# Fitting a minibinder to ribosomal RNA large subunit methyltransferase E

The target, from Pseudomonadota: MGSKRASRSRNWAARQNRDPYVKKARESDYRSRAAYKLQQLDEKERLLRTGMSVVDLGAAPGSWSQYAAAKVGSTGIVVAVDRLDMGKISGVTGIKGDFLEDSVVKELSEVLGERPADLVISDLAPNLTGISSVDQTAMTDLVLAAVQFALRHLGPKGVFVGKFFEGEQADALRHKVEKAFSVVRVRKPDASRAKSAEAYFVARQPLDRGEVCVS

The starting binder, 93 residues long: QFNQDQLIDLTVEAILQELDRIMEEGEDEEDDDEMSEEEDREFLRLVVMSDEFEDHFYDFMESQGATTMQVDIDFLLAEVDMEEVLKEWLARQ

Modelled complex:
């Protein structure tokens, strides 16, 4: 019994070495396939470079933060915010909590000190009720809250990258984000599943009086 | 439609189904030593990262009536307690 499980598990794992996404994750010590989504966004949009300050909202399990830390190096800062515990990740400062809470915002400000964030990344999704209209509104509200967070913490050349779902409300949401940033692009990484409606805003250069109405 | 706790439960079920499928479809070779806990964790990690699991996950979720708007594999995997999944699966072996 144990030897059958061991043999089958090891043989299956050996065959996985041929999957290019799995192979890249193993070589770079990434924690999930999600890291390739951020890598593809970074390659297309040139999001990360040495010395940047990065805030990762909804960071668990930590794949985006791990990728960012490798890119920004020892002169950069990566702060990961999540309600879930993450393991220690080299070069990443973790904050456990909800980014909407004042205590988390205060702790983040203490970590960043005098440095504005150069990049805010968000792969957040709301707690789902199972009622489609309620959940779509919750997703919209969560994206707008993440944008408001980004407007508060980004420098004038800062970038917000945030997940949203394509669909009926997407145009209205995009217009609200465009009121807050000079340049807004929508990207769907090749690593995203064809069946998923997920897409990402890449929003650059916060406007001085940019605010989003959450209502 | 499903709330988040229900989606997490379905995600756990999808993981266990894929682990069982890998065992059922596997072929025996020469006897090997038992797997360590670290090896079991790495195996589970590779399974949930695989294309085969993702295809199964979305097909299973659709079969249960979950909409693509409500299903985010990366978010749901992050909500799952993988140590508990592994313990449950190993107890069934």
């Amino acid at each position: 019994m144990g030897s059958k499980r061991a043999s089958r598990s090891r043989n299956w794992a050996a065959r996985q070495n041929r999957d290019p996404y799995v192979k890249k994750a193993r070589e770079s010590d990434y924690r999930s396939r999600a890291a390739y989504k951020l890598q593809q966004l970074d390659e297309k949009e040139r999001l990360l470079r040495t010395g940047m300050s990065v805030v990762d909202l909804g960071a668990a399990p930590g794949s985006w933060s791990q990728y960012a830390a490798a890119k920004v190096g020892s002169t950069g800062i990566v702060v990961a915010v999540d309600r879930l515990d993450m393991g220690k990740i080299s070069g990443v400062t973790g904050i456990k909590g909800d980014f909407l809470e004042d205590s988390v915002v205060k702790e983040l400000s203490e970590v960043l000190g005098e440095r504005p964030a150069d990049l805010v990344i968000s792969d957040l999704a709301p707690n789902l009720t199972g009622i489609s209209s309620v959940d779509q509104t919750a997703m919209t509200d969560l994206v707008l809250a993440a944008v408001q967070f980004a407007l508060r913490h980004l420098g004038p050349k800062g970038v917000f990258v945030g997940k949203f779902f394509e669909g009926e409300q997407a145009d209205a949401l995009r217009h609200k984000v465009e009121k807050a940033f000079s340049v807004v692009r929508v990207r769907k990484p090749d690593a995203s599943r064809a069946k998923s409606a997920e897409a990402y805003f890449v929003a650059r250069q916060p406007l001085d009086r940019g605010e989003v109405c959450v209502s | 439609q499903f709330n988040q706790d229900q989606l997490i439960d379905l995600t756990v079920e999808a993981i266990l189904q894929e682990l069982d499928r890998i065992m059922e479809e596997g072929e025996d070779e020469e006897d090997d030593d038992e797997m360590s806990e670290e090896e079991d964790r790495e195996f589970l990690r590779l399974v949930v990262m695989s294309d085969e699991f993702e295809d199964h996950f979305y097909d299973f979720m659709e079969s249960q009536g979950a909409t693509t708007m409500q299903v985010d594999i990366d978010f749901l995997l992050a909500e799952v307690d993988m140590e508990e999944v592994l313990k449950e699966w190993l107890a069934r072996q």

The site on this methyltransferase includes a basic N-terminal helix bearing W12, a charged patch around R33 and R193, and a loop from A125 to G130, with F165 nearby. All structures and binding effects described here are computed, not measured. Each trial makes one or more swaps in the working design, the best binder so far, and is compared with it.

## The target's N-terminal region

Trial 1. What does M49K do in the binder's second helix?

Result: It is predicted to impair binding and is dropped. M49 only grazes target A25 and R33, yet the lysine variant cannot be placed reliably on the target. Repulsion from R33 is a plausible cause.

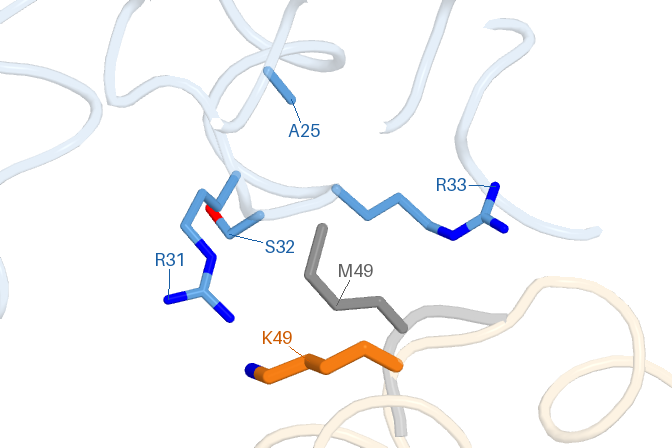
M49K beside target A25, S32 and R33, with the old side chain gray, the new one orange and target residues blue. Dashes in these pictures mark polar contacts in a single prediction; the text counts only contacts that most of the models share.

Trial 2. How do M23E in the first helix and D51E in the third fare together?

Result: The pair is predicted to be neutral and is not kept. Binder position 23 retains its backbone hydrogen bond to target R8 but stops nestling against R5, R8 and S9. The longer E51 reaches target P20, Y21 and R193 and forms a backbone hydrogen bond to D19, whose like charge remains close. Gains and losses may cancel.

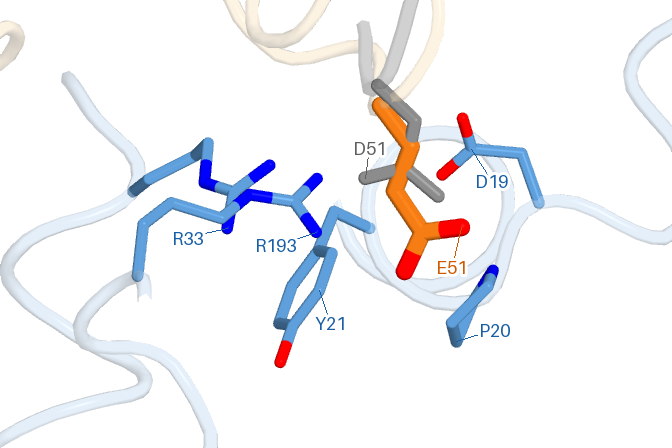
D51E with target D19, P20, Y21, R33 and R193.

Trial 3. What follows from M35H, in the loop between the binder's first two helices?

Result: Predicted binding is about the same, so methionine stays. M35 lies against target A6, S9 and R10, whereas histidine touches and hydrogen-bonds to R5. The loop seems able to trade one set of contacts for another.

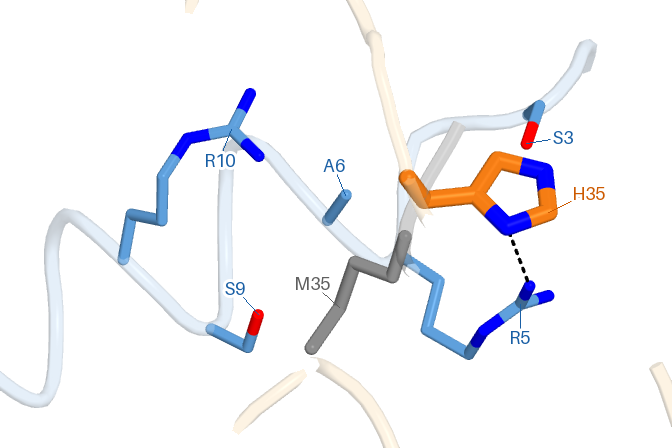
M35H with target R5, A6, S9 and R10.

## Around target L128 and R10

Trial 4. How does the binder's first helix respond to L7K?

Result: The swap is predicted to be deleterious, and leucine stays. L7 makes a hydrophobic contact with target L128, while the variant has no dependable bound arrangement. A charged group is probably costly beside that nonpolar side chain.

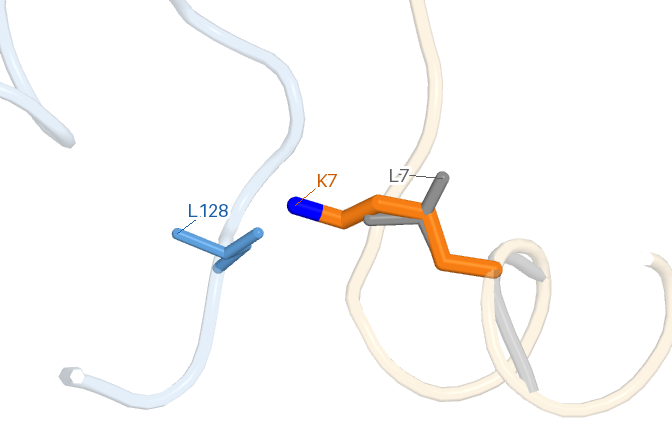
L7K beside target L128, with the variant laid onto the earlier design's pose.

Trial 5. What happens with E39V in the second helix?

Result: The variant is less likely to bind, by the model, and is set aside. E39 forms a salt bridge with target R10, which valine cannot supply. That loss may explain the outcome, though the variant's placement is uncertain.

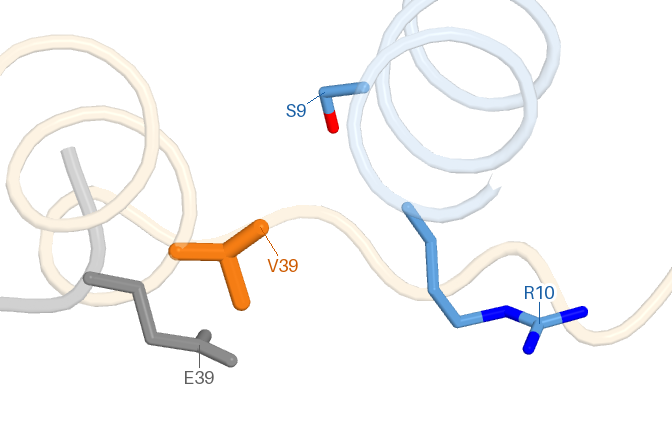
E39V with target S9 and R10.

Trial 6. How does Q4I, early in the first helix, affect the interaction?

Result: The modelled interaction gets weaker, so glutamine remains. Q4 rests against target N127 and L128, hydrogen-bonding to N127 and to the backbone of L128. The variant's contacts cannot be trusted, but isoleucine has no polar side-chain group and presumably cannot sustain the whole network.

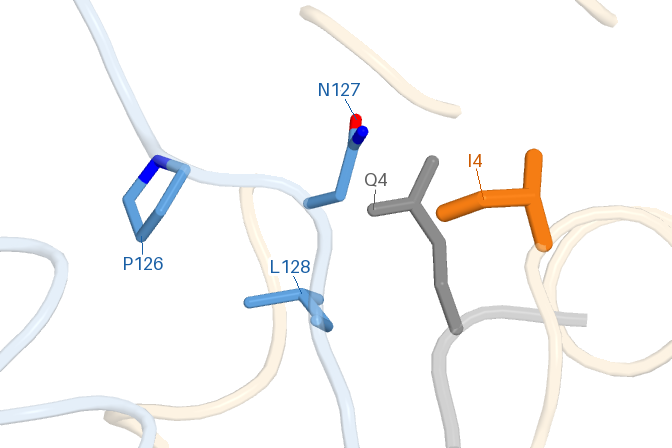
Q4I with target P126, N127 and L128.

## The target's arginine pair and the surface near F165

Trial 7. What comes of combining F2P, near the binder's N-terminus, with E54Y in its third helix?

Result: The pair is predicted to improve binding greatly, and both swaps enter the working design. F2 shares a backbone hydrogen bond with target G130, which proline merely brushes. E54 forms salt bridges with target R33 and R193, while tyrosine lies against both arginines. Elsewhere, binder R45 gains hydrogen bonds to the backbone of target A25 and S28, and binder E42 loses its salt bridge to target R26. An aromatic ring can suit arginine's flat, charged end, which may explain the gain, but neither swap is tested alone.

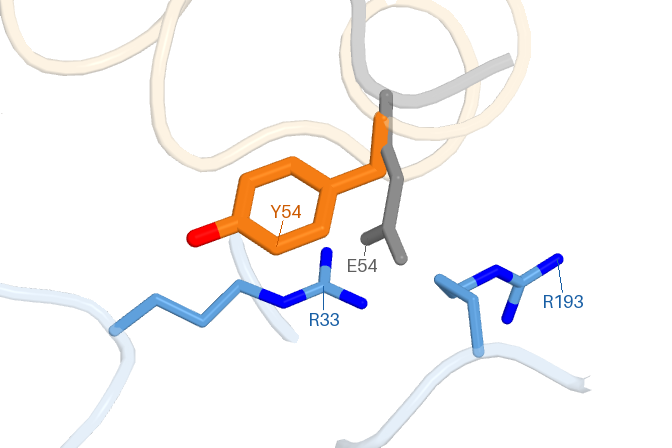
E54Y with target R33 and R193.

Trial 8. What does Q70F do in the loop after the binder's third helix?

Result: It is predicted to be neutral, and the working design keeps glutamine. Q70 touches target L128 and F165. Phenylalanine retains L128 but exchanges F165 for Q136 and M139, apparently an even trade.

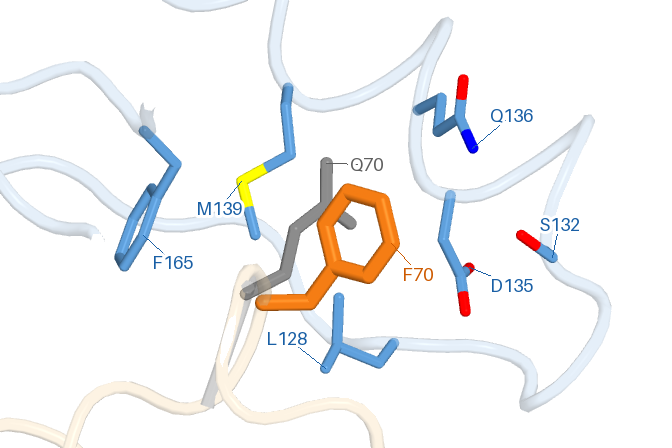
Q70F with target L128, Q136, M139 and F165.

Trial 9. How does the neighboring swap, M69E, fare?

Result: The modelled interaction gets much weaker, and the swap is rejected. In the working design M69 sits against target A197, whereas no reliable complex emerges with glutamate. Stripping water from a carboxylate at this nonpolar contact is a likely penalty.

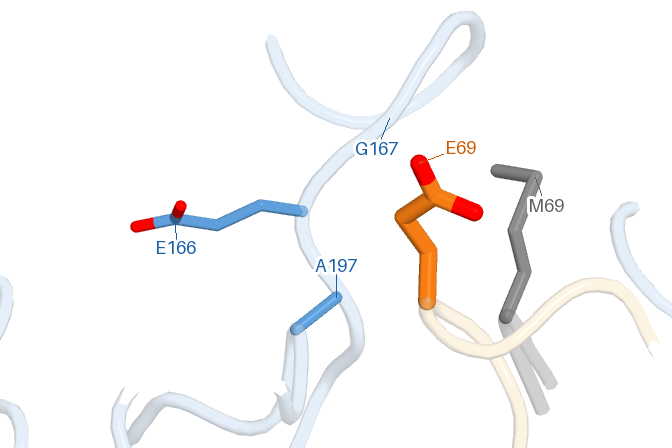
M69E with target E166, G167 and A197.

## Along the target's N-terminal helix

Trial 10. What is the effect of D28N, which removes a charge from the binder's acidic loop?

Result: Predicted binding hardly changes, and aspartate stays. D28 forms salt bridges with target K4 and R8, while asparagine makes no lasting contact. Such bridges may be worth little on a loop, where water competes for the charges.

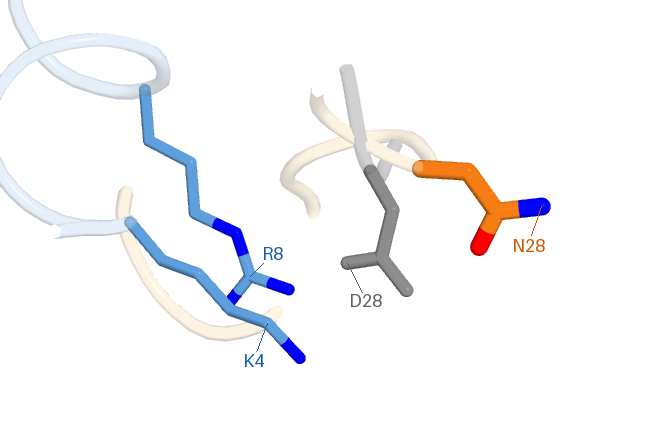
D28N with target K4 and R8.

Trial 11. What happens when F43T puts a smaller side chain in the second helix?

Result: The swap is predicted to be neutral and is not carried forward. F43 leans on target S9 and W12, whereas threonine only skims S9. Binder D28 also loses its salt bridges. New contacts, from binder D40 to target R5 and binder E52 to target Q16, might compensate, but do not clearly explain the tolerance.

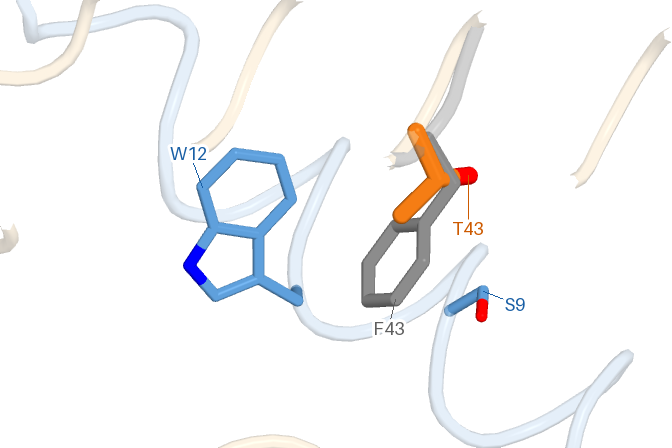
F43T with target S9 and W12.

## The target's backbone and the patch around R33

Trial 12. How does F75Q play out in the binder's fourth helix?

Result: It is predicted to be beneficial and joins the working design. Both side chains touch target A125, but glutamine also hydrogen-bonds to its backbone. The amide probably helps by satisfying a polar group that the ring cannot. Binder D32 gains a contact with target S7 as well.

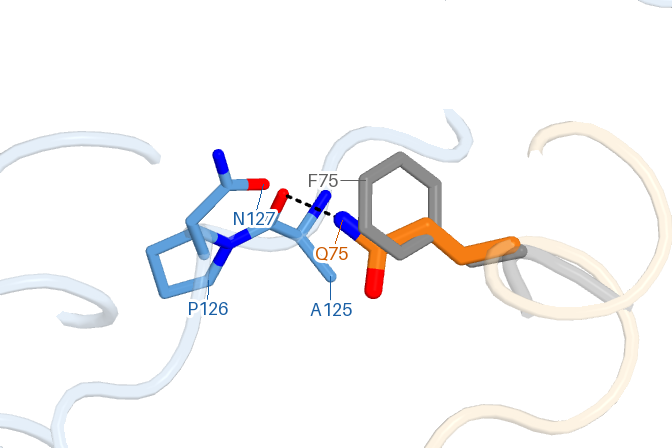
F75Q with target A125, P126 and N127.

Trial 13. What do R45E in the second helix and Y54E in the third do together?

Result: They are predicted to impair binding, and neither is kept. R45 hydrogen-bonds to the backbone of target A25, S28 and Y30. Glutamate, which cannot donate such bonds, finds no stable partner there. At binder position 54, the ring's contacts with target R33 and R193 dwindle to a light touch on R33. Either loss, or both, could be responsible.

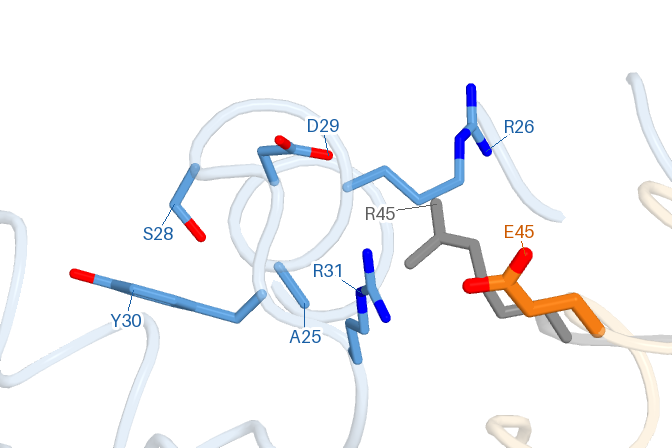
R45E with target A25, S28 and Y30.

Trial 14. What about E29P in the acidic loop, paired with D51T in the third helix?

Result: The modelled interaction is about as strong as before, so the working design stands. Proline replaces a backbone hydrogen bond to target S7 with packing against K4 and S7. Threonine removes the like-charge pairing with target D19 and hydrogen-bonds to D19 and R33, but gives up salt bridges to R33 and R193. Less repulsion may be offset by less attraction.

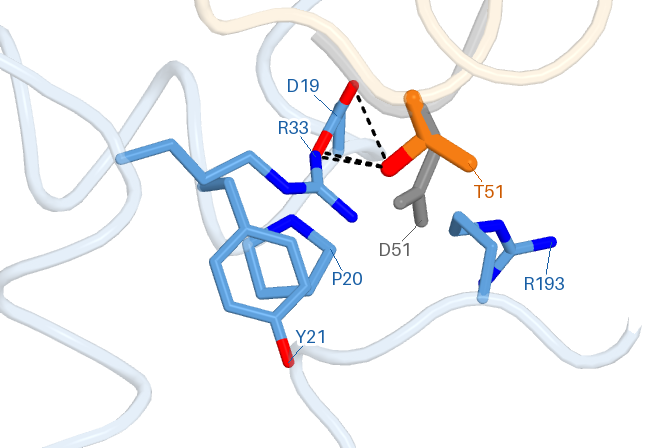
D51T with target D19, Y21, R33 and R193.

## Between target L128 and F165

Trial 15. What does Q70F do now that the binder carries Q75?

Result: The variant is more likely to bind, by the model, and becomes the working design. Here Q70 touches target Q136 and F165, while phenylalanine settles among L128, S132, F165 and A197. Binder E62 also gains a salt bridge, and T68 a hydrogen bond, to target R193. Unlike in trial 8, the ring reaches L128 and F165 together. The backgrounds differ only by F75Q, suggesting that this swap influences how the loop sits.

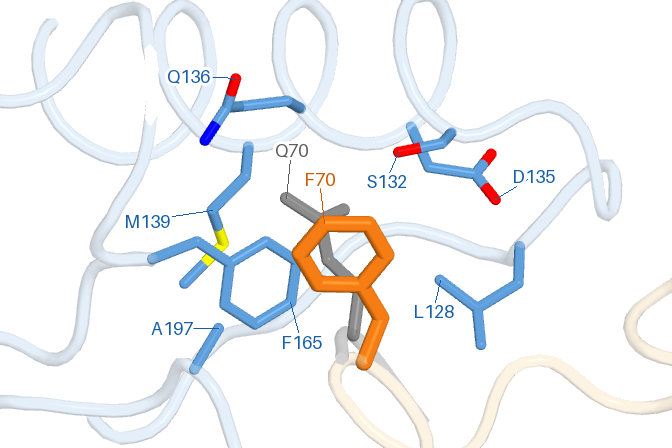
Q70F with target L128, S132, F165 and A197.

## The whole interface

The best design of the series carries F2P, E54Y, Q70F and F75Q, and is predicted to bind far better than the start.

Its sequence: QPNQDQLIDLTVEAILQELDRIMEEGEDEEDDDEMSEEEDREFLRLVVMSDEFYDHFYDFMESQGATTMFVDIDQLLAEVDMEEVLKEWLARQ

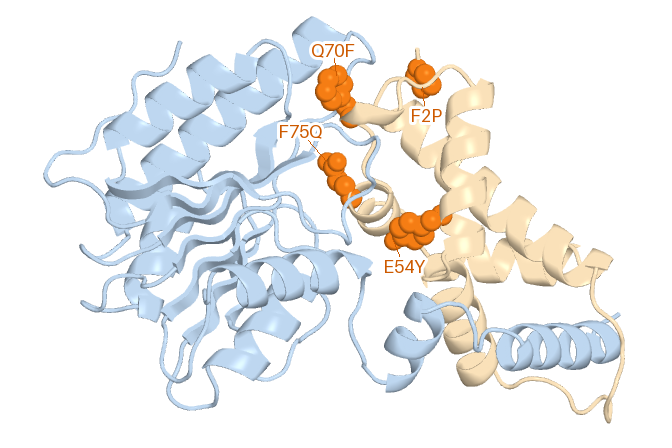
The final complex, with the target pale blue, the binder pale orange and side chains that differ from the start as orange spheres.

The predictions favor nonpolar binder residues against target L128, F165 and A197: L7, M69 and, when Q75 is present, F70. Along the target's A125 to L128 backbone, they favor hydrogen-bonding glutamines at binder positions 4 and 75, and opposite target R10 they favor the acidic E39. Binder Y54 against target R33 and binder R45 against the target backbone also appear useful, although their support, like that for P2, comes only from paired swaps.

Swaps at binder positions 23, 28, 29, 35, 43 and 51 leave predicted binding about level, some tested only in pairs, so a visible contact need not be an essential one. The predictions argue against lysine at binder positions 7 and 49, against replacing Q4 or E39 with branched nonpolar side chains, and most strongly against glutamate at position 69.